Researcher: The target is adenylate kinase from Acetobacteraceae, possibly a single domain of the protein, and the design is a minibinder of 73 residues.

Target sequence: MPVPHRILILGNSGSGKTWLAQTLAHRLLSTAIELDTLHWLPGGFQQRRPPEAARSAVRDHALAEKWVIEGVFGWLAAEAIPRTQRLIWLVVPEEECVRNLESHPTKSGEDDASRSALFQWCREYRTRQNANAFAGHQGLYDQFTGEKHILASRQEIACFLSEFP

Starting binder: QDRILEELIEEAIDVIRRNGEGSDEARAVLRRFIEANGGDLKAARRKLEDLADDYPPHEEAQIREVFDEVAAQ

Structure prediction before any mutation:
Amino acid sequence: MPVPHRILILGNSGSGKTWLAQTLAHRLLSTAIELDTLHWLPGGFQQRRPPEAARSAVRDHALAEKWVIEGVFGWLAAEAIPRTQRLIWLVVPEEECVRNLESHPTKSGEDDASRSALFQWCREYRTRQNANAFAGHQGLYDQFTGEKHILASRQEIACFLSEFP
Amino acid sequence: QDRILEELIEEAIDVIRRNGEGSDEARAVLRRFIEANGGDLKAARRKLEDLADDYPPHEEAQIREVFDEVAAQ
Repeated sequence: MPVPHRILILGNSGSGKTWLAQTLAHRLLSTAIELDTLHWLPGGFQQRRPPEAARSAVRDHALAEKWVIEGVFGWLAAEAIPRTQRLIWLVVPEEECVRNLESHPTKSGEDDASRSALFQWCREYRTRQNANAFAGHQGLYDQFTGEKHILASRQEIACFLSEFP
Repeated sequence: QDRILEELIEEAIDVIRRNGEGSDEARAVLRRFIEANGGDLKAARRKLEDLADDYPPHEEAQIREVFDEVAAQ
């Protein structure tokens, strides 16, 4: 496969997925799609979209010839897998992910309790046993048969980008 | 079965939003959730974590606390 046109990025909150997706999409003259925007209704992550609507939206976006899809929601990412050419899994240490989230306190309607719960959810990435946690992302990664990469640090991400495509 | 469990989680979230996580209503919904899982606490706990993980993290934390309280009775 020459230059990949359809890239899926998995990883924890705060792992740098959004930045990497936007960077790759820019280089590929492609579109970056955040699974968060398909999972949550507008309004600051307060209301989830009906699950079947979110799945359908992912499948619709995945029909395009070029995209970079990224997110934490493994059950949604799974809908893009059949058309994915390259899978990237960001396995940045949870403590670093939390620091990344803490360093950018967004103003929106987010209160301290919601932020604390998000940080704790981020810390629990390896201990939760569902599609959106380490185990779920690992399952998707292990089953994927195309070109795939694990990037475990900012240095590894930078090195990957210096060699990209 | 999974649809019934999804509806019970949504109901529990709604009740907690209205009445708080200490309410008798929230506990009653989660008892029904456990019953719908055949009374198997381990299976119910895993299913709850799977279904609740798609809600805001603070609400997932709240529903887990109510579940753990009910399961300890």

What does the site look like?

Modeller: The target's helices supply His39, Pro51, Trp75 and a stretch from Ala113 to Glu124 that includes Trp121. Its loops add Trp40, Gln46, Arg48 and the run from Arg128 to Asn132. The binder faces this site mainly with helix 3, helix 4 and the loop between them. All the structures and binding effects here are computed, and none is measured.

Researcher: Each variant is compared with the parent sequence, meaning the best design so far. Estimate whether D54Q in the binder improves, impairs or maintains binding.

Modeller: It likely maintains it, so the parent sequence stays. Asp54, in helix 3, rests against the target's His39 and Trp75 and hydrogen-bonds to Trp75 and Asn132. Gln54 keeps the Trp75 packing and a backbone hydrogen bond to His39, but drops the rest. This suggests that the aspartate's charge and side-chain bonds are dispensable.

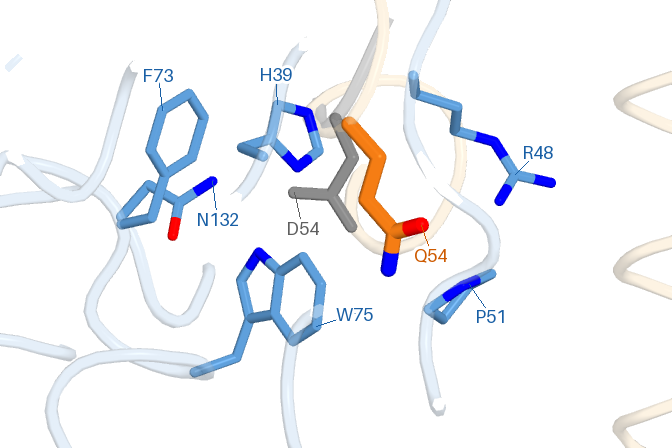
D54Q beside the target's His39, Trp75 and Asn132, with the old side chain gray, the new one orange and target residues blue. In every panel, a dashed line is a polar contact in that particular model; the text counts only contacts that most of the models share.

Researcher: Which direction does binding move with D54T and H58Q together?

Modeller: Upward, in the prediction, and both changes are carried forward. Thr54 also keeps the His39 backbone bond and Trp75 packing, and trades the aspartate's other contacts for a hydrogen bond to the target's Arg48. In helix 4, His58 only grazes the target's Ala113, Ser114 and Ala117, whereas Gln58 settles against them. A compact hydroxyl-bearing residue and a flexible amide may each fit better, but neither can take the credit alone.

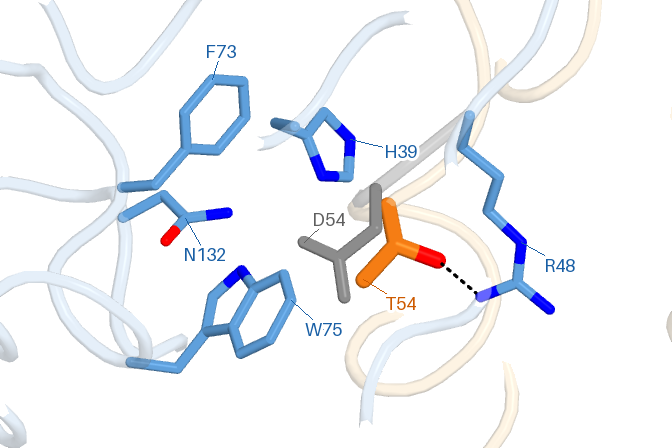
D54T with the target's His39, Arg48, Trp75 and Asn132.

Researcher: For deciding what to keep, should the P56S variant bind worse than the parent sequence?

Modeller: No, it should bind better, and it becomes the parent sequence. In the binder's loop, Pro56 lies against the target's Trp40 and Gln46, while Ser56 touches only Gln46. The binder's Asp53 lets go of the target's Trp121 and Arg128 and bonds to the backbone of Ala131, and Thr54 gains packing on the target's Pro51. Proline restricts the backbone, so removing it may let the neighbouring residues settle differently.

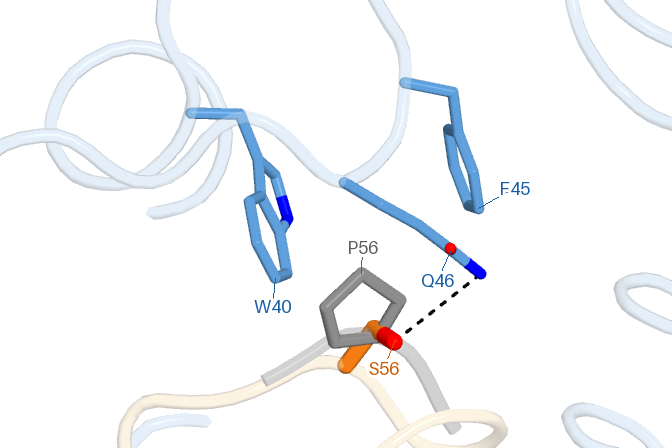
P56S with the target's Trp40, Phe45 and Gln46.

Researcher: Will A61G let the binder engage the target more strongly?

Modeller: Yes, more strongly by prediction, so Gly61 is kept. Neither residue at this helix 4 position has a lasting contact with the target, and the binder's Pro57 loses its packing on the target's Ala117. Glycine usually makes a helix less stable, too. The contacts do not explain this gain.

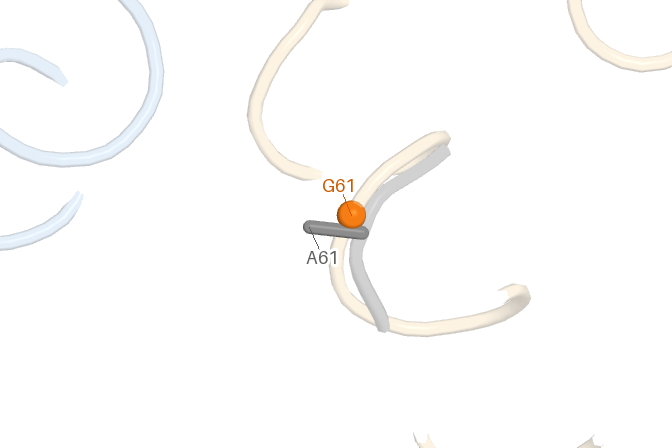
A61G, with no target residue close enough to be drawn.

Researcher: Does E59K reduce binding to the target?

Modeller: Yes, the predicted reduction is large, and the change is dropped. Glu59, in helix 4, only brushes the target's Gln46. With lysine, the complex cannot be placed reliably, so there are no new contacts to interpret. Reversing the charge might disturb the binder itself or its approach to the target, but that is conjecture.

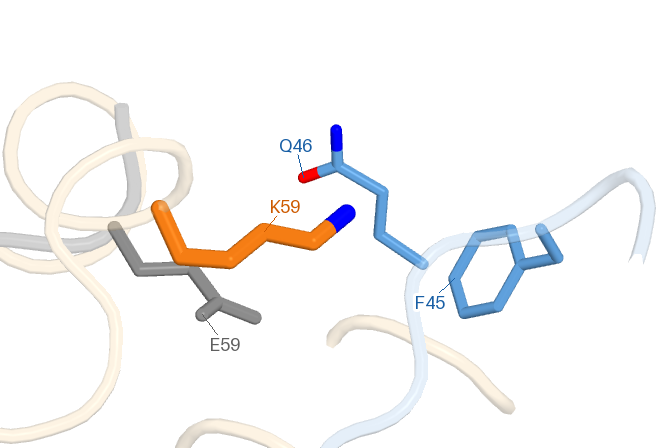
E59K near the target's Phe45 and Gln46.

Researcher: Would you expect Q58A to improve, impair or maintain binding?

Modeller: It likely maintains it, and the parent sequence keeps Gln58. The glutamine lies against the target's Ser114 and Ala117, while alanine scarcely reaches Ala117. That packing therefore seems to add little in this background, although it says nothing direct about the original histidine.

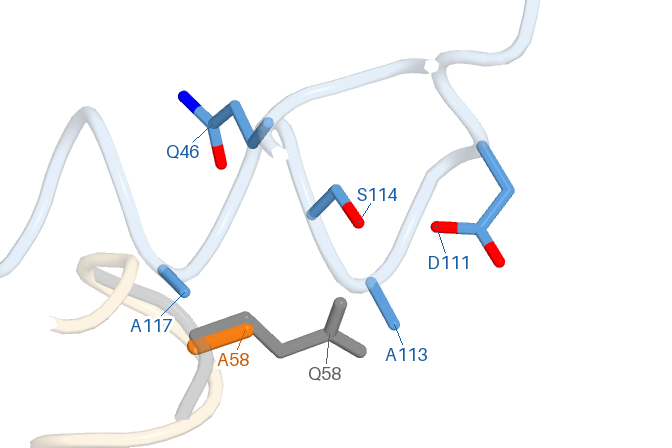
Q58A with the target's Ala113, Ser114 and Ala117.

Researcher: Which way does binding move with T54H?

Modeller: Sharply downward in the prediction, so Thr54 stays. His54 still packs against the target's Pro51 and Trp75 and bonds to His39, but its bond to Arg48 now comes from the backbone. The binder's Ser56 loses the target's Gln46, while its Arg64 gains packing on the target's Arg128. Since aspartate, glutamine and threonine are all accommodated, the rigid ring may be the wrong shape for this spot.

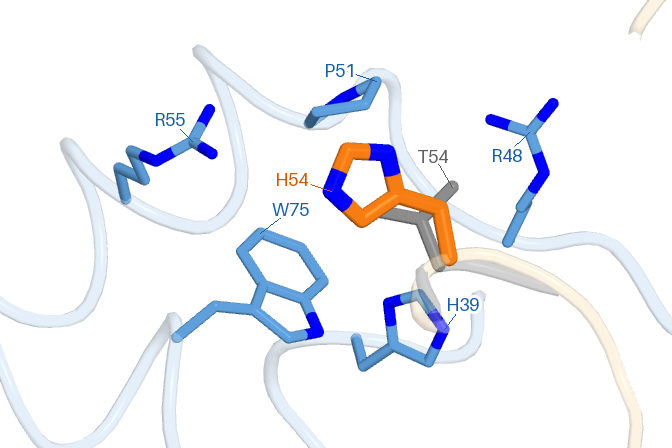
T54H among the target's His39, Arg48, Pro51 and Trp75.

Researcher: Should a variant with D53F and Y55H bind worse than the parent sequence?

Modeller: Yes, it should bind far worse, and neither change is kept. Asp53, in helix 3, is hydrogen-bonded to the target's Trp75, Asn130, Ala131 and Asn132. Phenylalanine packs on Trp75 and Asn130 but has no polar side-chain group, and only the backbone bond to Asn132 survives. In the loop, Tyr55 both packs against and hydrogen-bonds to the target's Arg48, whereas histidine only packs.

Elsewhere, the binder's Ser56 gains the target's Trp40, but the Thr54 contact with Pro51 and the Arg64 salt bridge to Glu124 disappear. Lost polar bonds are a plausible cause, though the blame cannot be divided between the changes.

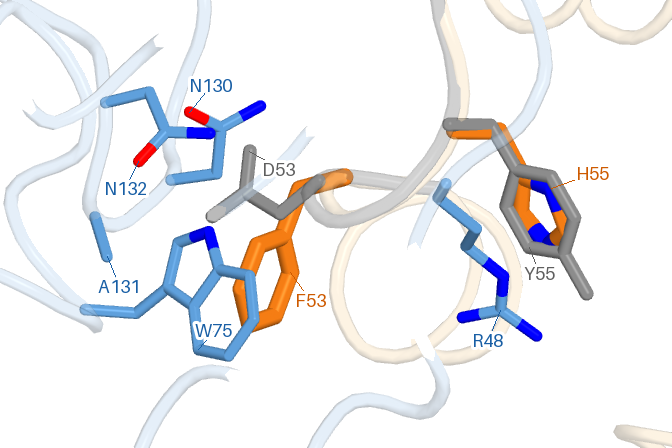
D53F and Y55H with the target's Arg48, Trp75, Asn130 and Asn132.

Researcher: Will E10D with R64L give a stronger hold on the target?

Modeller: No, a much weaker one is predicted, so the parent sequence stands. In helix 1, Asp10 preserves the salt bridge that Glu10 makes with the target's Arg48. In helix 4, Leu64 cannot replace the salt bridge from Arg64 to the target's Glu124, and only skims Glu124 and Arg128. The binder's Ser56 also shifts from the target's Gln46 to Trp40. The missing charge pair is the likelier culprit, but the shorter acid could contribute.

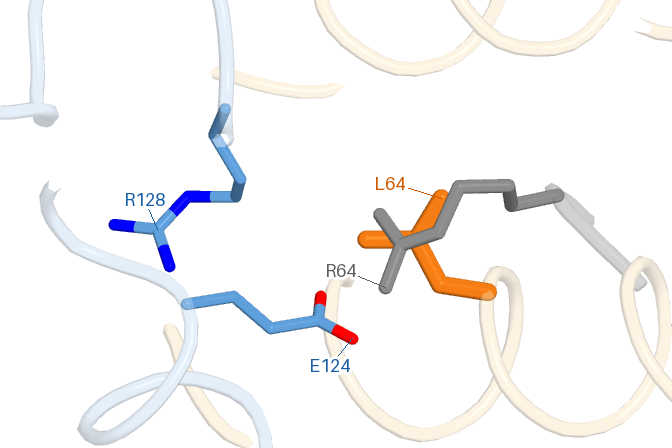
R64L beside the target's Glu124 and Arg128.

Researcher: Does R64Q on its own reduce binding?

Modeller: Yes, it reduces predicted binding, and Arg64 is retained. Glutamine is polar but neutral, and hardly reaches the target's Glu124. The binder's Asp53 also loses its bond to the target's Asn130 and its packing on Asn132, while Ser56 leaves Gln46. With only this position changed, there is better reason to infer that the salt bridge helps hold the interface together.

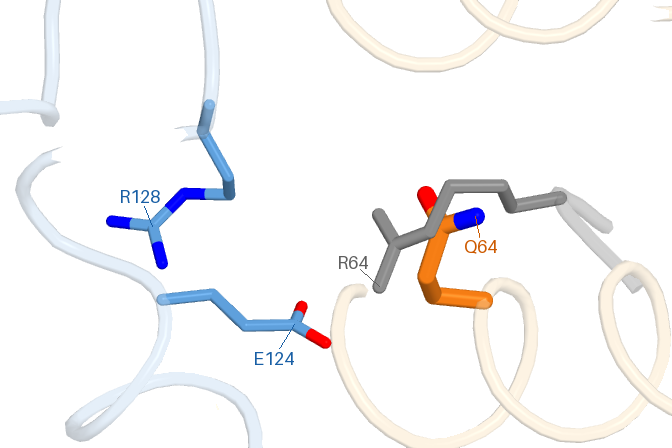
R64Q beside the target's Glu124 and Arg128.

Researcher: Estimate whether D53Q improves, impairs or maintains binding.

Modeller: It likely improves it, and this variant becomes the parent sequence. Gln53 keeps the backbone bonds to the target's Trp75 and Asn132, the bond to the backbone of Ala131, and packing on Trp75 and Asn130. It gives up the Asn130 hydrogen bond and the Asn132 packing, so added contacts do not account for the gain. Perhaps a neutral amide, which can both donate and accept hydrogen bonds, costs less to bury here than a charged carboxylate.

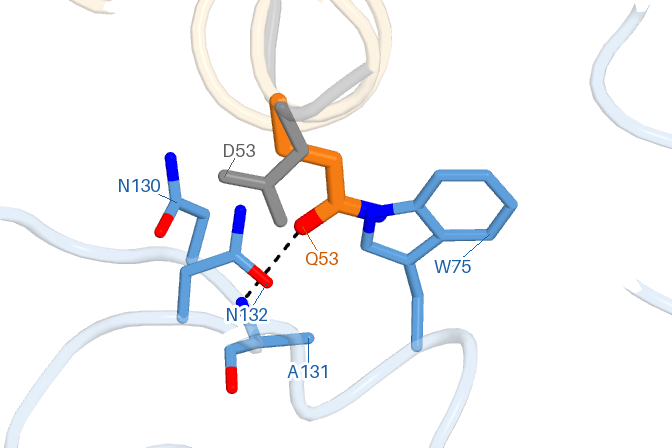
D53Q with the target's Trp75, Asn130, Ala131 and Asn132.

Researcher: In which direction does R27K move binding?

Modeller: Neither; the prediction stays flat, and Arg27 remains. This position is in helix 2, where neither arginine nor lysine makes a persistent contact with the target. The swap also preserves the positive charge, so the interface probably sees little difference.

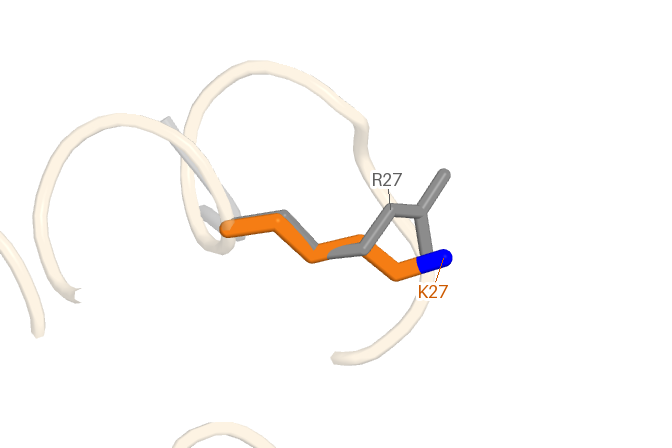
R27K, with no target residue near enough to be shown.

Researcher: Should the variant carrying E10R and E60I bind worse than the parent sequence?

Modeller: Yes, far worse by prediction, and both changes are discarded. Arg10 loses the salt bridge from Glu10 to the target's Arg48, a residue it would tend to repel. In helix 4, Glu60 hydrogen-bonds to the target's Trp121 and Asn130, while isoleucine cannot and merely grazes Trp121. The binder's Gln58 also loses the target's Ala117, and Ser56 picks up Trp40. Either acid, or both, could be what is missed.

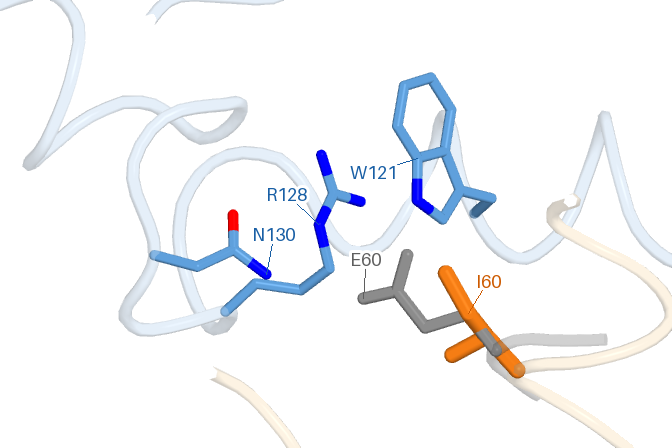
E60I with the target's Trp121, Arg128 and Asn130.

Researcher: Will E60I paired with D50I let the binder engage more strongly?

Modeller: No, the predicted engagement is much weaker, and the parent sequence is unchanged. Asp50, in helix 3, has only a glancing contact with the target's Gln129, and Ile50 does little more at Gln129 and Asn130. Ile60 again forfeits the bonds to Trp121 and Asn130. The binder's Pro57 regains the target's Ala117, but Gln53 loses its backbone bond to Trp75. E60I is common to both pairs, which casts suspicion on it without isolating it.

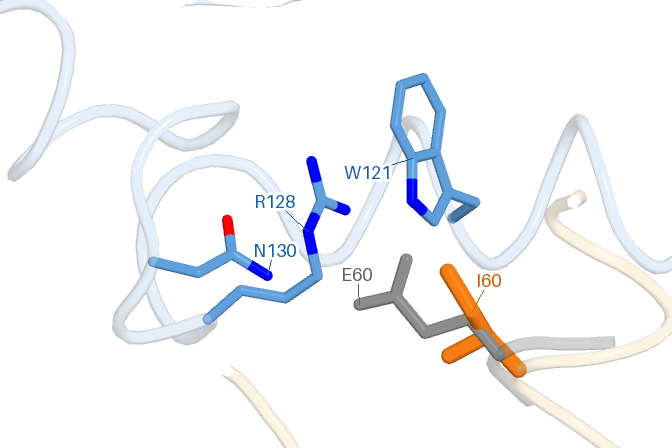
E60I, from the variant with D50I, near the target's Trp121, Arg128 and Asn130.

Researcher: Does R64E reduce binding?

Modeller: Yes, a reduction is predicted, so Arg64 stays. In this parent sequence, it pairs with the target's Glu124 and also lies against Arg128. Glu64 holds on to neither, even though Arg128 offers an opposite charge. The binder's Gln53 loses its Trp75 backbone bond, and Ser56 gains the target's Trp40. Taken with glutamine and leucine, this suggests that the position suits a long, positive side chain.

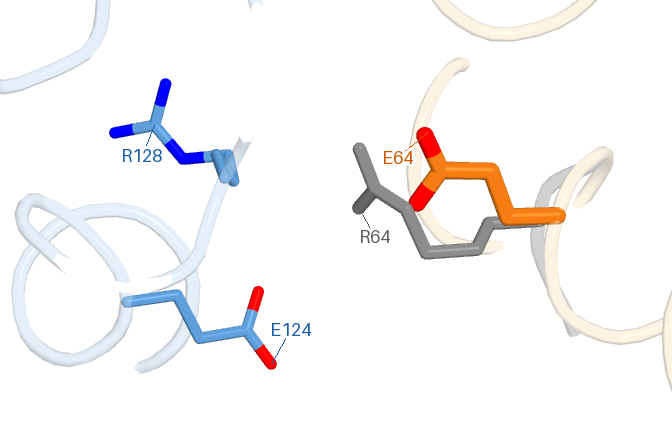
R64E beside the target's Glu124 and Arg128.

Researcher: Is R46K likely to improve, impair or maintain binding?

Modeller: It likely maintains it, and the change is not adopted. The binder's Arg46, in helix 3, has no stable contact with the target, whereas Lys46 hydrogen-bonds to the backbone of the target's Gln129. A bond at the edge of an interface competes with water, which may be why this one brings no clear benefit.

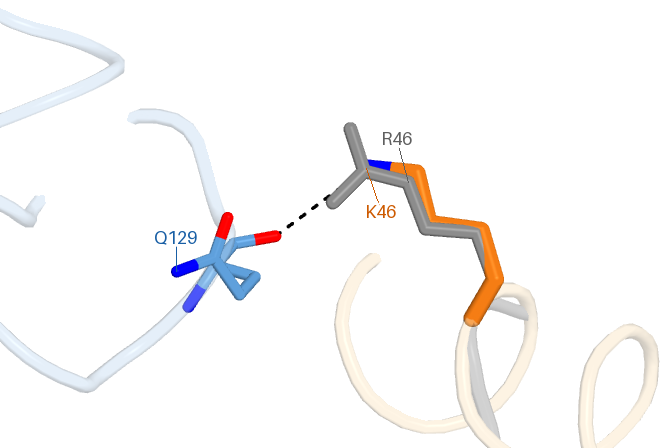
R46K near the target's Gln129.

Researcher: Which direction does binding move with Y55D?

Modeller: Steeply downward in the prediction, so Tyr55 is kept. The tyrosine packs against the target's Arg48 and hydrogen-bonds to it. Aspartate might seem a natural partner for arginine, but the variant has no trustworthy bound structure, leaving its contacts unknown. Tyrosine's ring and reach may provide something that charge alone cannot.

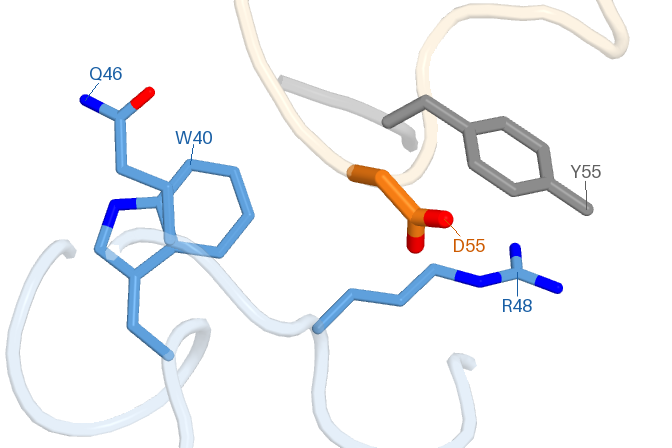
Y55D laid onto the earlier design's pose, with the target's Trp40, Gln46 and Arg48.

Researcher: Which design comes out best overall?

Modeller: The one carrying D53Q, D54T, P56S, H58Q and A61G. It is predicted to bind far better than the starting design, with a confidently modelled interface.

Final binder: QDRILEELIEEAIDVIRRNGEGSDEARAVLRRFIEANGGDLKAARRKLEDLAQTYSPQEEGQIREVFDEVAAQ

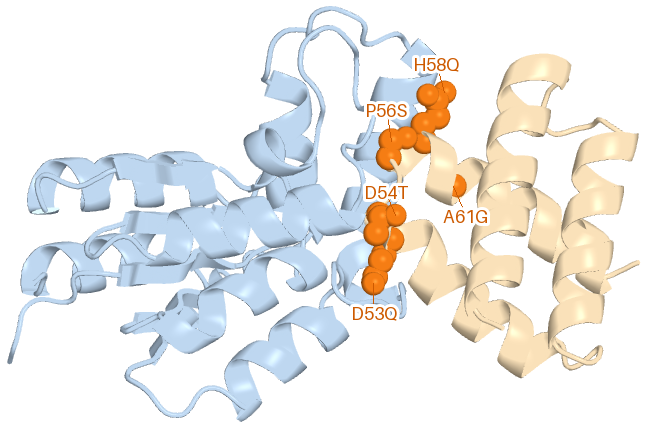
The whole final complex, with the target pale blue, the binder pale orange and side chains that differ from the start as orange spheres.

Researcher: What does this target want from a binder?

Modeller: Around the target's Arg48, the predictions favor tyrosine at binder position 55 and a compact, polar threonine at 54, which also meets His39, Pro51 and Trp75. An acid at 10 supplies a salt bridge there, though its value is not isolated. At 53, they favor glutamine against the target's Trp75 and Asn130 loop, where the binder's Glu49 also makes contact.

Along helix 4, they favor arginine at 64 for the target's Glu124 and probably glutamate at 60 for Trp121 and Asn130, while Pro57 rests on Leu118 and Trp121. Serine at 56 and glycine at 61 are preferred for less evident reasons, and 58 tolerates alanine.

The predictions argue against histidine at 54, aspartate at 55, lysine at 59, and glutamine or glutamate at 64. Replacing polar residues with hydrophobic ones at 53, 60 or 64 also looks risky, although that evidence comes only from paired changes.